# Fitting a minibinder to a bacterial helix-turn-helix domain protein

The site on this bacterial helix-turn-helix domain protein posed a problem of mixed chemistry. Its helices presented leucine, isoleucine and phenylalanine alongside polar and charged side chains. Covering nonpolar surface is generally favorable, but stripping water from a polar group is costly unless a new partner takes its place.

Target sequence: MTEFQQQFSKRLKEIRIASGLSQEEFAEAVGVAPKTVSYWENGHNAISFNKLPVMANALGIPIYKLFVFTDSLTKNSNQDIMEFLSSMTEKERLTVLAVIKAILMLK

Starting binder, 67 residues with three helices: SDDDEDRRQRRLLRRFLRTLRRILRLIKAGKTGSAAFARNFARAADIAAGLRGSPEIMGQLEFDANN

Structure prediction before any mutation:
């Protein structure tokens, strides 16, 4: 199993978990058996390129995000984000979200 | 090196989050028309433009803020 395959499998699992989908729910959305998702996430079989658009749609992300592999930075970024949000009320989080959306619109 | 850039990127992210917290405080104080608000908003936008993988970071913040 190549390093690329390992990185992709890890990234797929992280995005699925972040999306709140079980392996079974994700499999249903993509049109595969749950065991197929388990194989993908453990790096045990190649994923057909024609499955990538269906995967991205099921996860609610642009297809390129499947290839932004998690490294030490991305792992640490999640920790920093969680710490930042941990002391906030729901209203405060929604306010911060509105600010972020405004920043993104300046692009 | 890659480790040095990773540390720089983490410092940029932490600065971005602190700037967002300042903006939040200014909004809560009703100071959205202040020079301080304008400065911090511009700072946050500048930092966001320098963050590697900023669409992913913003998506993670959006997801976590809604859950």

All complexes were modelled, and every binding outcome was a prediction rather than a measurement. Each round mutated the running best, which was replaced only when a variant improved on it. Target residues are labelled as such; all others belong to the binder.

Round 1. The L13R/F41L/M58V variant had far lower predicted affinity than the starting design. L13 had rested against target S77, F41 against target A102, I103 and L106, and M58 against target I100 and L104. The variant could not be placed reliably on the target. Adding a charge while shrinking two nonpolar side chains plausibly undermined the interface, but no single mutation could be blamed.

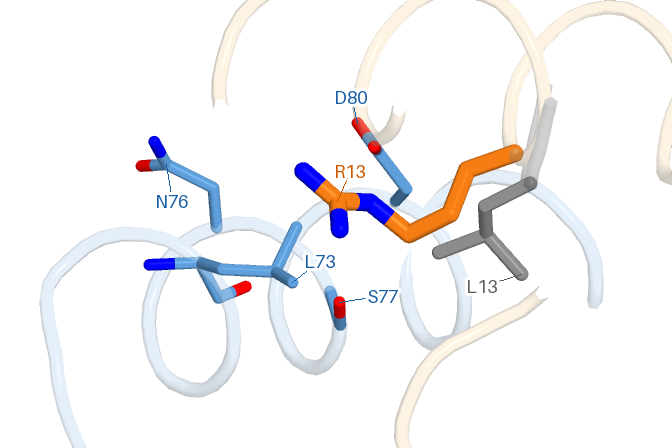
L13R overlaid on the earlier pose, with the old side chain gray, the new one orange, and target L73, N76, S77 and D80 blue. Dashes in these pictures mark polar contacts in a single prediction; the description keeps to bonds found in a majority of the models.

Round 2. The modelled interaction of R14M/A45Q lost strength against the running best. R14 in helix 1 had formed a salt bridge with target D80, which neutral M14 could only lean against. In helix 2, Q45 reached target I103 and L106, where alanine had just grazed the former. The lost charge pairing may have outweighed the added contact.

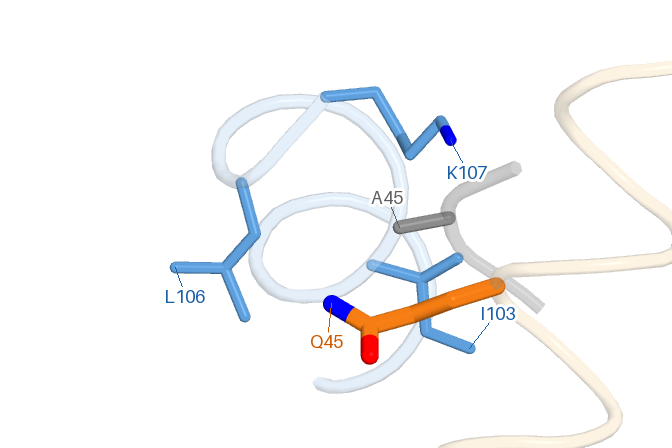
A45Q with target I103, L106 and K107.

Round 3. As a result of A45R/F63R, predicted affinity was essentially neither gained nor lost. R45 settled against target I103, while R63 in helix 3 gave up the phenylalanine's faint contact with target A18. The binder shifted, adding a hydrogen bond from R21 to target S87 but separating A65 from target R93. Gains and losses seemed to cancel, and the starting design stayed.

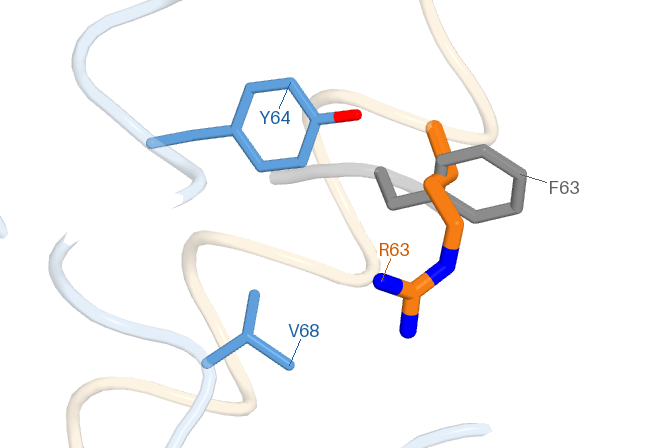
F63R with target Y64 and V68, the old binder overlaid on the new pose.

Round 4. The R10V/I27V/E56N variant roughly matched the running best in predicted affinity. V10 lost the arginine's salt bridge to target D80 and its contact with target N76. V27 still met target T95, and position 56 had no stable partner before or after. In the shifted pose R14 lay against target D80, perhaps cushioning the loss. None of these mutations was kept.

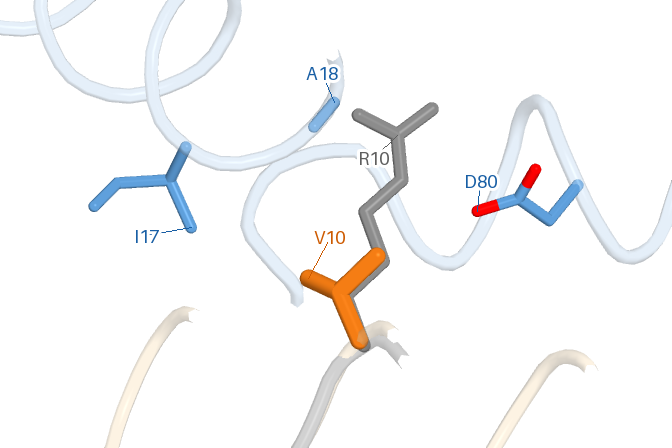
R10V with target I17, A18 and D80, in the new pose.

Round 5. The computed interaction of L17E/P55Y was far weaker than that of the running best. L17 had lain against target D80 and F84, whereas P55 had no lasting contact, and the variant yielded no trustworthy pose. A carboxylate beside an aspartate and an aromatic ring was the likelier cause, although replacing proline could also have disturbed helix 3.

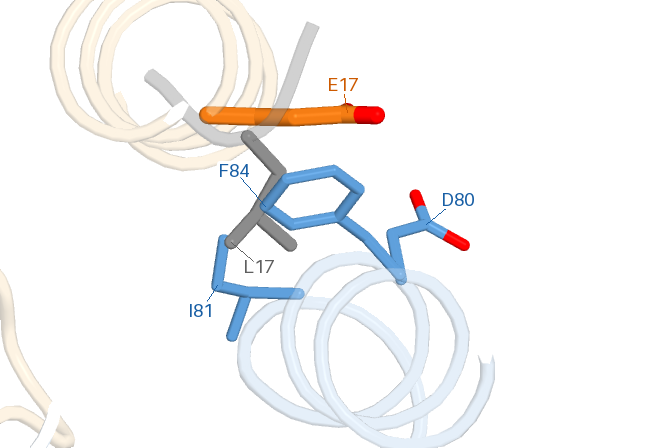
L17E with target D80, I81 and F84.

Round 6. With F63R alone, predicted affinity was lost. The light touch on target A18 disappeared again, and L61 came away from target I100, suggesting an indirect effect on how helix 3 sat. Since the same mutation had been neutral alongside A45R in round 3, A45R had apparently compensated for it.

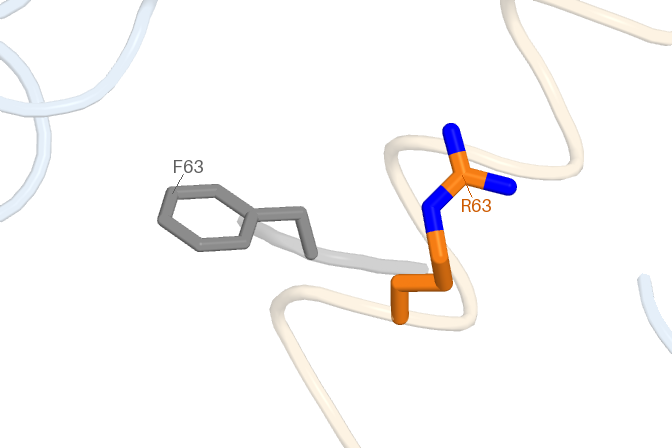
F63R in the new pose, with no target residue near enough to draw.

Round 7. The A45K/A48V/D64A variant increased predicted affinity and became the running best. Both alanines in helix 2 had only brushed target I103; now K45 met target L106, and V48 covered target I103 and L104. D64 had sat against the nonpolar target L85, while A64 skimmed target L97. As the binder shifted, R52 gained a hydrogen bond to the backbone of target L104, though M58 and L61 loosened from target I100. Fuller packing and removal of a charge from greasy surroundings were both plausible contributors.

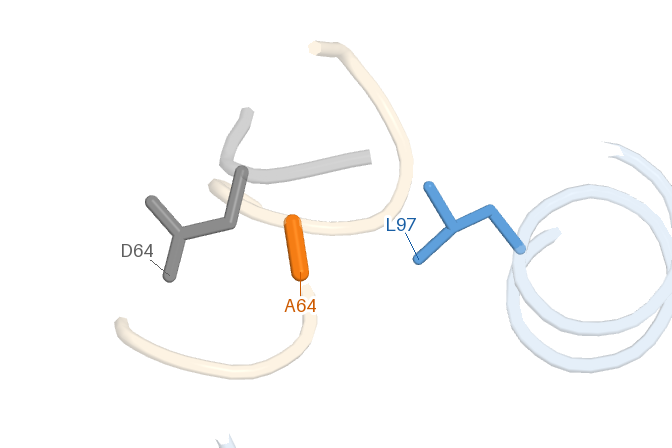
D64A with target L97, in the new pose.

Round 8. The modelled interaction of E62W/A65L/N66Y lost strength against the new running best. W62 spread over target F49, L97, K101 and L106, where glutamate had hardly engaged. L65 moved from target K101 to target L85, R93, V96 and L97, and Y66 reached target F49 and P53. However, the pose shifted, parting D6 from target L73, L13 from target I81 and V48 from target I103. Bulk on helix 3 may have bought local contact at the expense of the other helices.

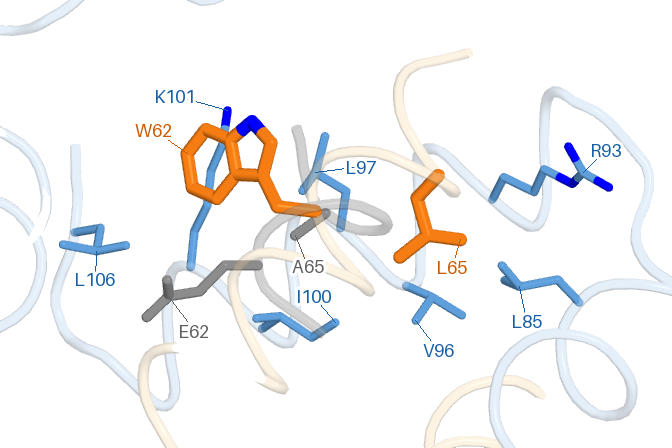
A65L and E62W with target L85, R93, V96, L97, I100, K101 and L106, in the new pose.

Round 9. As a result of L20F, a great deal of predicted affinity was lost. L20 had nestled against target F84 and I100, and with phenylalanine there, no dependable pose emerged. Both residues are hydrophobic, so this single mutation pointed to shape: the space probably could not accommodate a rigid ring.

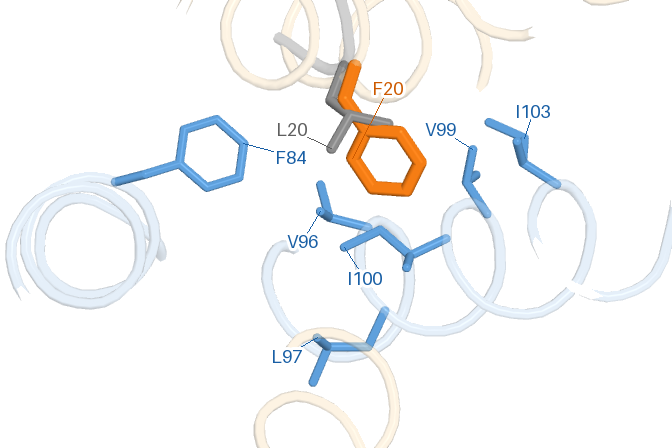
L20F overlaid on the earlier pose, with target F84, V96, L97, V99, I100 and I103.

Round 10. The A44M/L61N variant fell far below the running best in predicted affinity. M44 pressed on target I103, which alanine had only skimmed. L61 had lightly touched target I81, I100 and L104, but N61 found no consistent partner, and the binder adopted a different pose. A polar amide may have been unwelcome in that nonpolar patch, or methionine may have crowded helix 2.

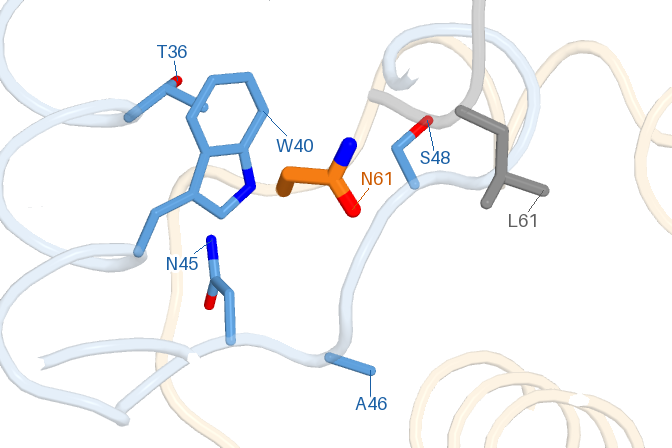
L61N with target T36, W40, N45, A46 and S48, in the new pose.

Round 11. The computed interaction of Q9M/A65V gained strength over the running best, and both mutations were carried forward. M9, like the glutamine before it, only grazed target L73. V65 kept the alanine's contact with target K101 and added target I100, while Q60 gained a hydrogen bond to the backbone of target N78. A modest nonpolar extension at position 65 was the more visible explanation, but it was not tested alone.

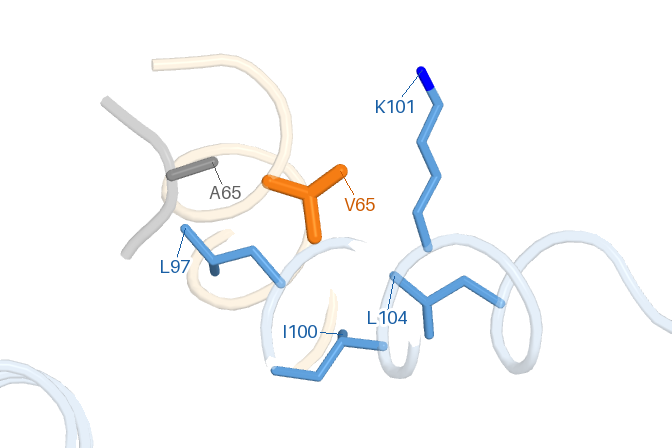
A65V with target L97, I100, K101 and L104.

Round 12. With F16Y/R52K/L61I, predicted affinity dropped sharply. F16 had sat firmly on target I100, which Y16 scarcely reached. K52 lost the arginine's hydrogen bonds to the backbone of target L104 and L106, and I61 had a weaker hold on target I81 than leucine had. Each mutation looked conservative, yet an added hydroxyl, a lost guanidinium group or a relocated branch could each have spoiled a close fit.

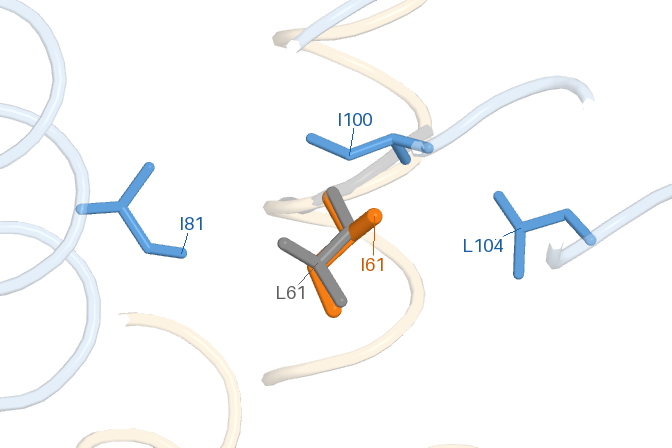
L61I with target I81, I100 and L104, in the new pose.

Round 13. The V48F variant decreased predicted affinity relative to the running best. F48 met the same target residues as valine, I103 and L104, but R52 lost its hydrogen bond to the backbone of target L104, and F16 slid from target I100 to target I103. The larger ring seemed to unsettle its neighbors.

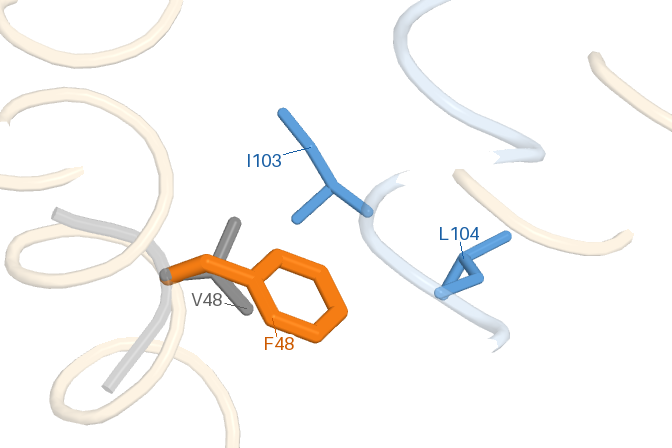
V48F with target I103 and L104.

Round 14. The modelled interaction of L17F/E56N lost strength against the running best. F17 retained the leucine's contacts with target D80 and F84 and added target I81, while position 56 remained marginal. Meanwhile R10 lost both target N76 and its salt bridge to target D80, and D6 left target L73. Round 4 had tolerated losing that bridge, so a broader displacement of helix 1 by the ring seemed the better explanation.

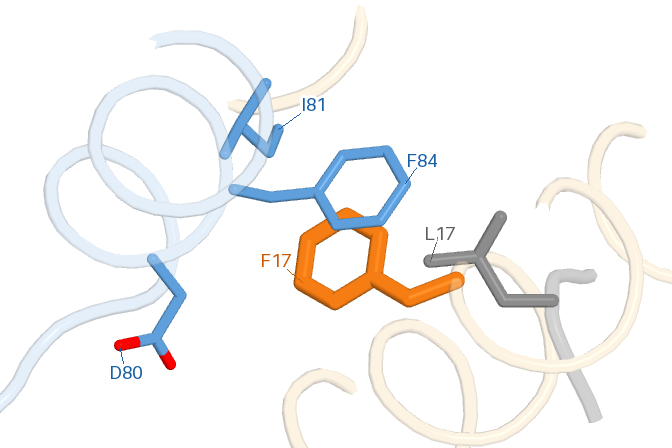
L17F with target D80, I81 and F84.

Round 15. As a result of Q60L, predicted affinity was gained, giving a new running best. Q60 had hydrogen-bonded to target S77 and to the backbone of target T74 and N78. L60 gave up those bonds but fitted against all three residues, as well as target F4 and I81. Interface hydrogen bonds often merely replace bonds to water, so burying more nonpolar surface was probably the better bargain.

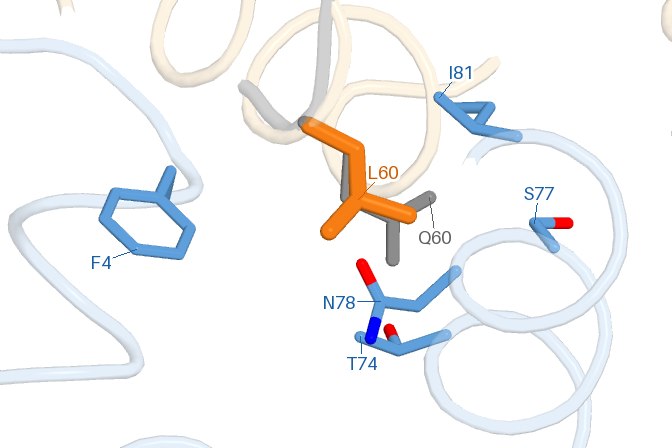
Q60L with target F4, T74, S77, N78 and I81, in the new pose.

Round 16. The D6A variant approximately matched the running best in predicted affinity and was not kept. Alanine lay against target L73 just as aspartate had, suggesting that the carboxylate contributed little there.

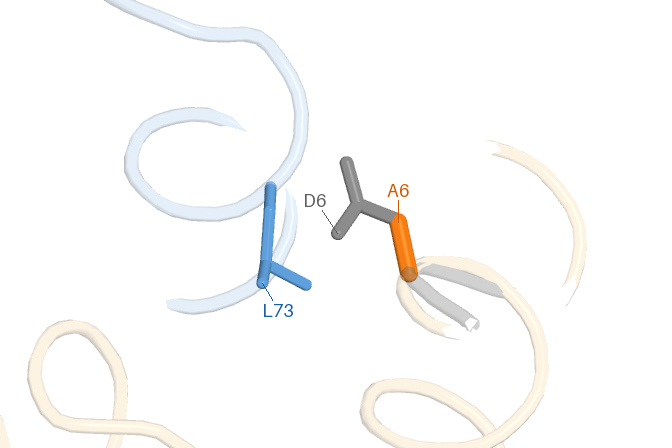
D6A with target L73, in the new pose.

The overall best design came from round 15. It carried Q9M/A45K/A48V/Q60L/D64A/A65V, had a confidently modelled interface, and was predicted to bind far better than the start.

Final sequence: SDDDEDRRMRRLLRRFLRTLRRILRLIKAGKTGSAAFARNFARAKDIVAGLRGSPEIMGLLEFAVNN

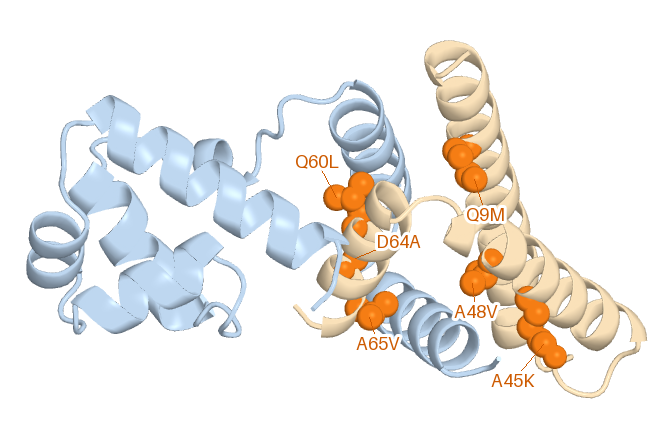
The final complex, with the target pale blue, the binder pale orange, and side chains that differ from the start as orange spheres.

Taken together, the predictions favored a closely fitted nonpolar core with polar contacts around it. On helix 1, L13, F16, L17, L20, I23 and L24 covered a strip that included target I81, F84, M88, V96, V99 and I100, with the clearest evidence for leucine at position 20. Flanking them, R10 and R14 paired with target D80 and K28 with target E92, although R10 appeared replaceable in one combination.

On helix 2, the favored arrangement put F41, a long side chain at 45 and a compact valine at 48 over target I103, L104 and L106, with R52 bonding to the nearby target backbone. On helix 3, the predictions preferred leucine to glutamine at 60 and phenylalanine to arginine at 63, which finally lay against target F4, F49 and F67. Leucine at 61, alanine at 64 and valine at 65 were supported only by combined mutations.

The predictions argued against aromatic rings at 20 and 48 and, less directly, against a ring at 17, several bulky additions at the end of helix 3, and charged or polar replacements for the leucines at 13, 17 and 61. Extra contact alone was a poor guide, since several variants that added it in one place lost it in another and were predicted to bind more weakly.